Client: My target is ribosomal protein S18-alanine N-acetyltransferase from Sporomusaceae.

Target sequence: MTVFRKLQHSDLDVVDVINQASFSAPWSKGTMIMELNNPVTCYLALELDGVVIAYAGAWVILDEAHVTNVAVAPEFRRRGYGAQLVAVLKKNCYERGARRMTLEVRRSNVAALRVYEAQGFYQDGVRKGYYSDNGEDALILWNELERGMEDEGTTGTADTGLGNQL

Starting minibinder: MSPRQRRLLRYVEKHIEIVEGVAKLYDKGSRQYKMFMELLVKLRAIRFVAKNGDLSDAEVRAYYAQVNEIRDDVVAIMKQ

The two are predicted to dock like this:
């Protein structure tokens, strides 16, 4: 049974494991503690049978949500969990006052791009040489958030944010 | 005041609260903290005008644009 809920400090050991499996330069657990204490953040966890398998978060700054991380544990990727996680994140950020959402994604990450396009994201820019590991460009995607998103609080989803773990 | 001006006032007041909250995460001697304080001065000036002035619709739109530019600056500072 999948459950979407607010990410809590008690989740951060599992989040650290997911981050190390997901990103080349993952945020430390100390950074994640500071993120959960930050008043502008909106973080959620996905549980499968009581185990956290994914999380996502954003900064809600005025009327914009800026996605920080979306990560699904490797063995659960490509099963739709990321798309649902993004859908719930959009709803939660809208409730926090966001009317637009943006993220960066690697140009080469075709799987993530397809998921974001299905979620209503469109490309509005490029940041050249954004990723320091290989000099790859980031595509800048935007989504116009709307009231009335469906009630989908129990369905699992896989995906990415600052990293490309779709 | 007009309904549009009242909405602008609430919008700027919400953004002041957000910037005040974010600034607290930074060391008071840091460059980022100083930049947030400069943005707060601008937001507080807009709040004063929205609260005490009699703004045309065009002026309300212009102030929304200024508040949205400040939002962009807040995000840019946080990404440093």
């Amino acid at each position: 049974m999948t459950v979407f809920r607010k990410l809590q400090h008690s989740d951060l050991d599992v989040v650290d494991v997911i981050n190390q499996a997901s990103f080349s330069a993952p945020w430390s657990k100390g950074t994640m503690i500071m993120e959960l204490n930050n008043p502008v953040t909106c973080y959620l966890a996905l549980e499968l049978d009581g185990v956290v398998i994914a999380y996502a978060g954003a900064w809600v700054i005025l009327d914009e949500a800026h996605v920080t991380n979306v990560a699904v544990a490797p063995e659960f990727r490509r099963r739709g969990y990321g798309a649902q996680l993004v859908a719930v994140l959009k709803k939660n950020c809208y409730e926090r006052g966001a009317r637009r959402m943006t993220l960066e994604v690697r140009r080469s990450n075709v799987a993530a791009l397809r998921v974001y396009e299905a979620q209503g994201f469109y490309q509005d820019g490029v940041r050249k040489g954004y990723y320091s590991d290989n000099g790859e460009d980031a595509l800048i995607l935007w989504n116009e958030l709307e009231r009335g998103m469906e009630d989908e609080g129990t369905t699992g989803t896989a995906d990415t944010g600052l990293g490309n773990q779709l | 005041m007009s309904p549009r001006q009242r909405r602008l006032l609430r919008y700027v007041e919400k953004h002041i609260e957000i910037v005040e909250g974010v600034a607290k995460l930074y060391d008071k001697g840091s460059r980022q903290y100083k930049m947030f304080m400069e943005l707060l001065v601008k937001l507080r000036a807009i709040r004063f005008v929205a609260k005490n002035g009699d703004l045309s619709d065009a002026e309300v739109r212009a102030y929304y644009a200024q508040v949205n530019e400040i939002r962009d600056d807040v995000v840019a500072i946080m990404k440093q």

Consultant: All structures and binding effects here are computed predictions, not experimental measurements.

Client: Would ordering Val22Thr, in helix 1, give me a better binder?

Consultant: The starting design has no reliable pose, so Val22's contacts are unknown. No, expect a worse binder. The variant has no dependable pose either, leaving the decline unexplained.

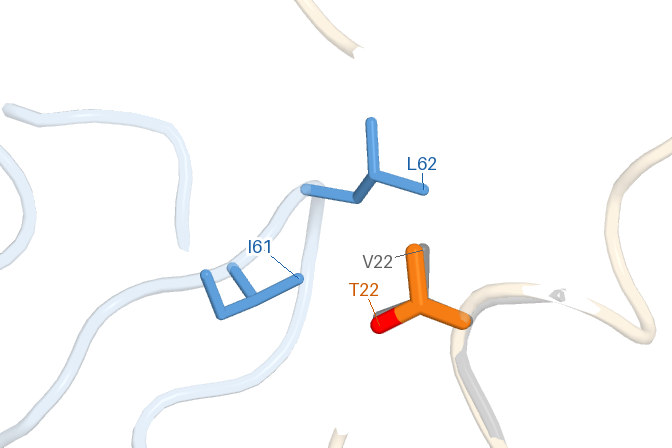
Val22Thr near target Ile61 and Leu62, with the old binder laid onto the new pose (old side chain gray, new orange, target residues blue). Each close-up shows one of several predicted models, with close polar atoms joined by dashes; the description keeps to bonds found in a majority of the models.

Client: Would Met78Gln, in helix 3, make the binder better?

Consultant: Met78's partners are likewise unknown. Probably not; predicted binding is worse. There is still no trustworthy interface to interpret, and the starting design remains the template, our best so far.

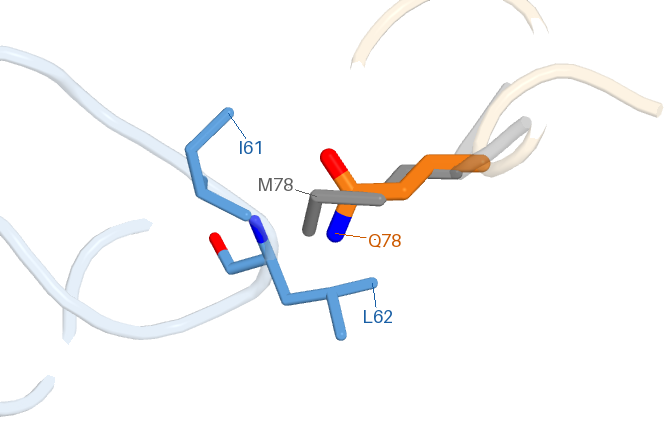
Met78Gln near target Ile61 and Leu62, with the old binder laid onto the new pose.

Client: Are Leu25Val in helix 1 and Ala76Glu in helix 3 tolerated together without loss of affinity?

Consultant: Neither original residue has assignable contacts. Yes, and predicted affinity even improves greatly. A defined pose appears: Val25 rests against target Met34 and Asn38, while Glu76 forms a salt bridge with target Arg127. Better fit, charge pairing or both could be responsible. Both mutations enter the template.

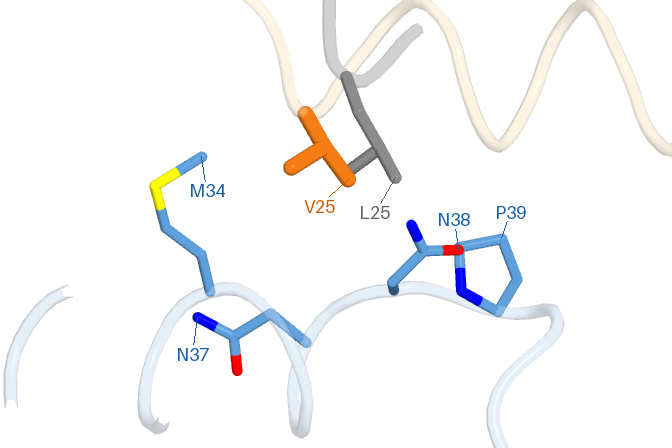
Leu25Val with target Met34, Asn37, Asn38 and Pro39.

Client: Following His15Phe and Arg71Trp, how does the binder compare with the template?

Consultant: His15, in helix 1, contacts target Leu62. Arg71, in helix 3, lies against target Ile61, Leu62 and Glu64, forming salt bridges with Asp63 and Glu64. The variant is predicted to bind far worse, with no settled pose. Tryptophan cannot replace those charge pairs, a plausible cause, though phenylalanine may contribute.

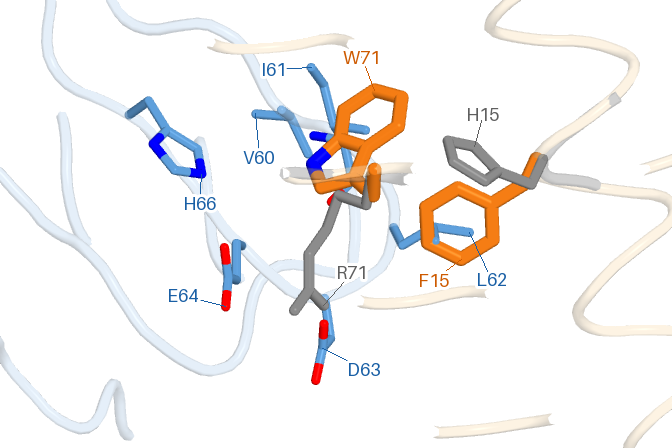
His15Phe and Arg71Trp laid onto the earlier pose, near target Ile61, Leu62, Asp63 and Glu64.

Client: Is Val75Thr beneficial, detrimental or neutral?

Consultant: Val75, in helix 3, nestles against Trp59 and His66 on the target's strands. The prediction is strongly detrimental, and the pose becomes uncertain. Threonine has nearly valine's shape, so the likely problem is burying a hydroxyl against these rings.

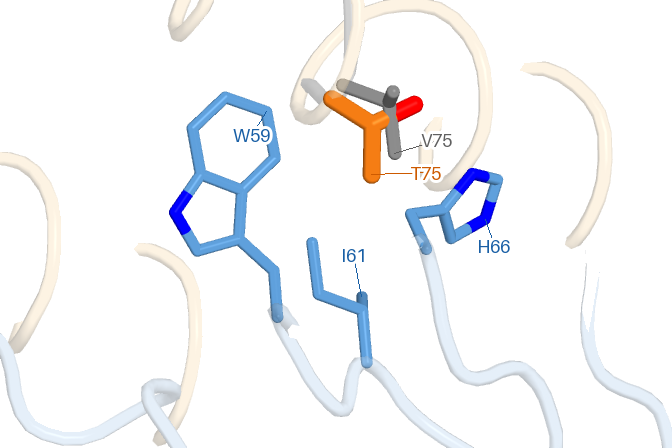
Val75Thr laid onto the earlier pose, near target Trp59, Ile61 and His66.

Client: Estimate whether Ile18Thr improves, impairs or maintains binding.

Consultant: Ile18, in helix 1, leans on target Leu62. The mutation likely maintains binding in the model. Threonine only grazes target Val40 and Ile61, suggesting that close packing here is dispensable. The template keeps Ile18.

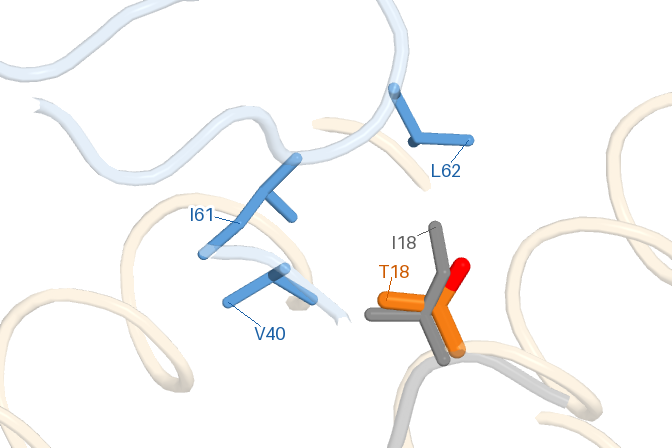
Ile18Thr with target Val40, Ile61 and Leu62.

Client: Would ordering Val75Leu with Met78Phe give me a better binder?

Consultant: Val75 meets target Trp59 and His66; Met78, one helical turn along, meets target Val40 and Trp59. No, expect a much worse binder, without a reliable pose. Both replacements are hydrophobic but bulkier, so crowding around target Trp59 is plausible, though neither can be blamed individually.

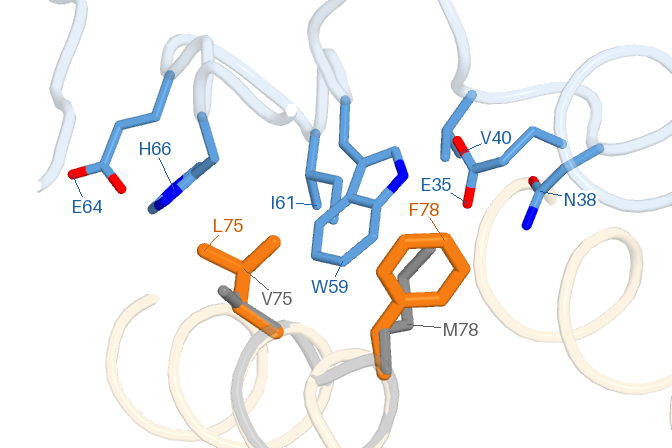
Val75Leu and Met78Phe laid onto the earlier pose, near target Val40, Trp59 and His66.

Client: Would Gly21Arg with Lys79Arg make the binder better?

Consultant: Gly21, in helix 1, just brushes target Pro39. Lys79, in helix 3, lies against target Trp59 and pairs with target Glu104, close to the target's positive Arg127. Probably not; predicted binding looks far worse, and placement becomes uncertain. Arginine might not fit in glycine's space, or might suit the site beside target Arg127 less well than lysine. These effects cannot be separated.

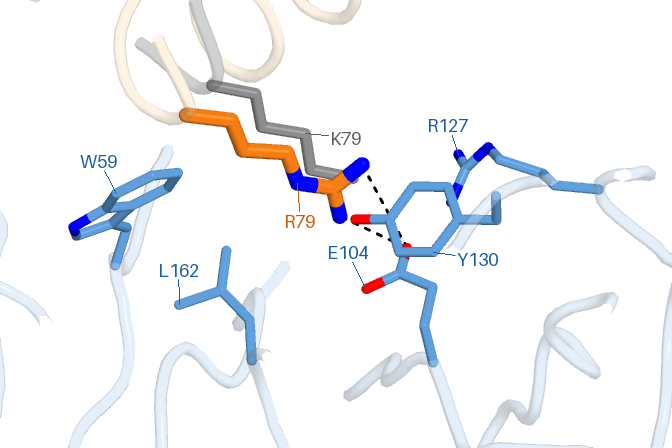
Lys79Arg with target Trp59, Glu104, Arg127 and Tyr130.

Client: Is Glu76Pro tolerated without loss of affinity?

Consultant: Glu76 makes the salt bridge to target Arg127. No, predicted affinity falls sharply, and no convincing pose remains. Proline removes the charge, but it also lacks the backbone hydrogen that helices rely on, so it probably distorts helix 3 amid its contacting residues.

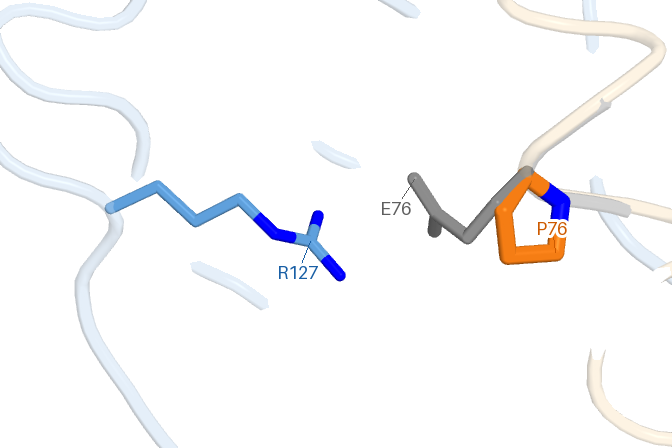
Glu76Pro with target Arg127.

Client: Following Val49Ala, how does binding compare with the template?

Consultant: Val49, in helix 2, has no consistent contact with the target. The variant is predicted to bind better and becomes the template. Ala49 has none either, so contacts don't explain the gain; altered packing within the binder is one possibility.

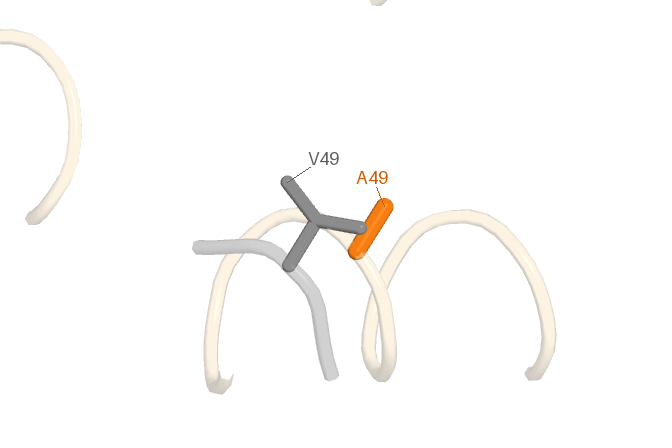
Val49Ala, with no target residue close enough to draw.

Client: Choose one label for Val75Gln: beneficial, detrimental or neutral.

Consultant: Val75 still sits against target Trp59 and His66. Strongly detrimental, by prediction, with no dependable pose. Glutamine is longer and polar; together with the threonine and leucine variants, this suggests a snug site preferring a compact, nonpolar residue.

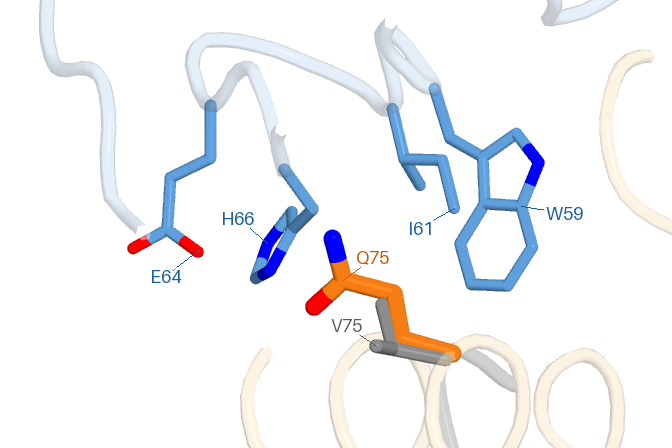
Val75Gln laid onto the earlier pose, near target Trp59, Ile61, Glu64 and His66.

Client: Would you estimate that Tyr11Arg improves, impairs or maintains binding?

Consultant: Tyr11, in helix 1, touches target Leu62. The mutation is expected to improve binding. Arg11 keeps that contact and adds a salt bridge to target Asp63. Its long stem and positive tip probably suit this loop's adjacent hydrophobic and acidic residues. It joins the template.

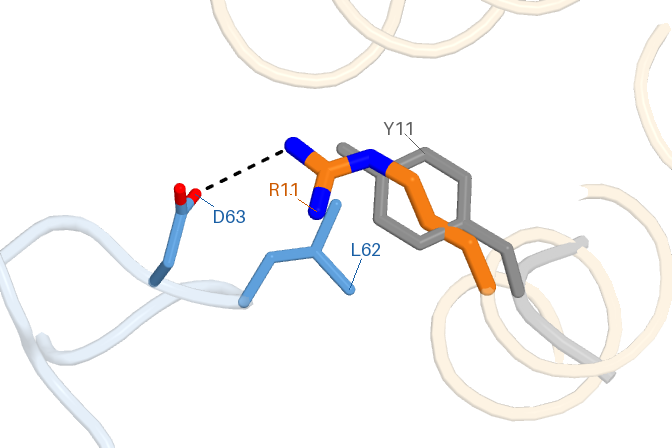
Tyr11Arg with target Leu62 and Asp63.

Client: Would ordering His15Leu give me a better binder than I have now?

Consultant: His15 rests on target Leu62. Yes, a better binder is predicted. Leu15 has the same partner, and its nonpolar surface probably matches that leucine better than histidine's polar ring does. The template takes this mutation.

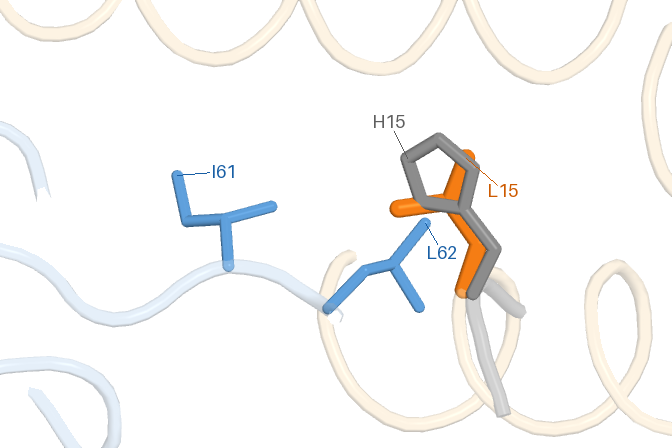
His15Leu with target Ile61 and Leu62.

Client: Would Glu76Asp make the binder better?

Consultant: Glu76 pairs with target Arg127. Probably not; predicted binding looks about unchanged. The shorter aspartate makes no lasting target contact, so the salt bridge seems dispensable, which supports backbone distortion as proline's problem. Glu76 stays.

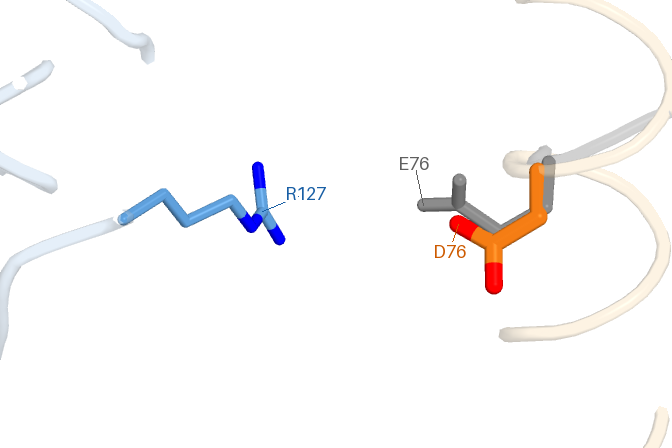
Glu76Asp with target Arg127.

Client: Is Met35Gln tolerated without loss of affinity?

Consultant: Binder Met35, in helix 2, has no regular target partner. Yes, tolerated, with predicted affinity about the same. Glutamine gains no partner, which probably explains the indifference. The template keeps Met35.

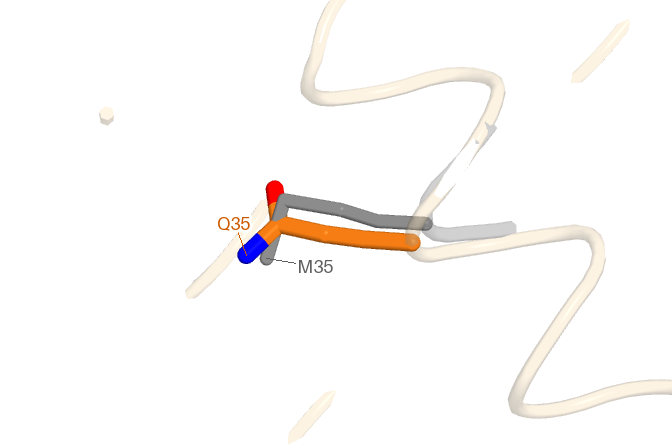
Met35Gln, with no target residue close enough to draw.

Client: Following Leu15Lys, how does the binder compare with the template?

Consultant: Leu15 sits against target Leu62. The variant is predicted to bind far worse. Lys15 still reaches that leucine, but binder Arg11 loses both its contact with target Leu62 and its salt bridge to Asp63, while binder Ile18 loses target Ile61. A charge in this hydrophobic patch, close to the positive Arg11, probably unsettles its neighbors.

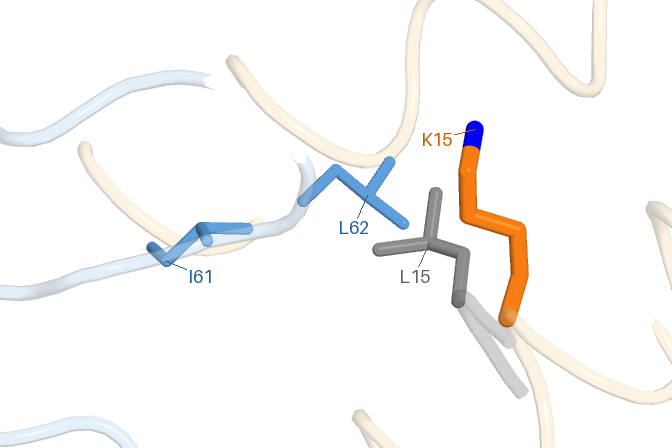
Leu15Lys with target Ile61 and Leu62.

Client: Which design is best overall?

Consultant: The template carrying Tyr11Arg, His15Leu, Leu25Val, Val49Ala and Ala76Glu. It has a confidently modelled interface and is predicted to bind far better than the start.

Final sequence: MSPRQRRLLRRVEKLIEIVEGVAKVYDKGSRQYKMFMELLVKLRAIRFAAKNGDLSDAEVRAYYAQVNEIRDDVVEIMKQ

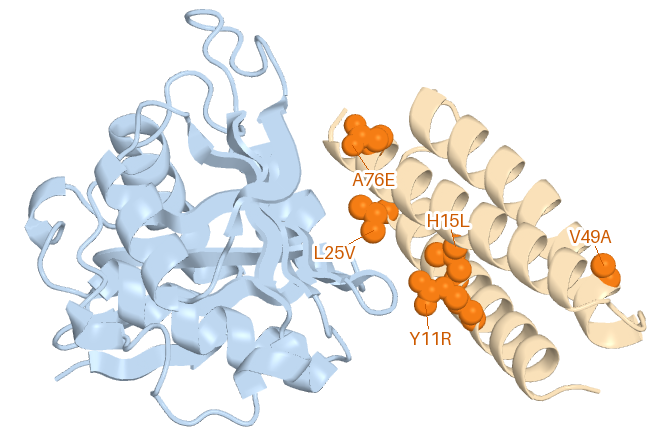
The final complex, with the target pale blue, the binder pale orange and side chains differing from the start as orange spheres.

Client: What does this target want from a binder?

Consultant: The predictions favor hydrophobic contacts from helices 1 and 3, bordered by complementary charges. On helix 1, Arg11, Lys14, Leu15 and Ile18 gather around target Leu62. Position 11 benefits from a long positive side chain reaching target Asp63, and position 15 from nonpolar leucine, while 18 tolerates threonine. Binder Val22 and Val25 extend the surface to target Val40, Met34 and Asn38.

On helix 3, the clearest preference is compact, nonpolar Val75 against target Trp59 and His66. The predictions also favor keeping Arg71 for target Asp63 and Glu64, flexible Met78 for target Val40 and Trp59, and Lys79 for target Glu104, although within the defined pose these three change only in paired mutations. Position 76 accepts either acid, and away from the interface alanine is preferred to valine at 49.

Avoid polar residues at binder position 75, lysine at 15, proline at 76, and added bulk at 75 and 78 together.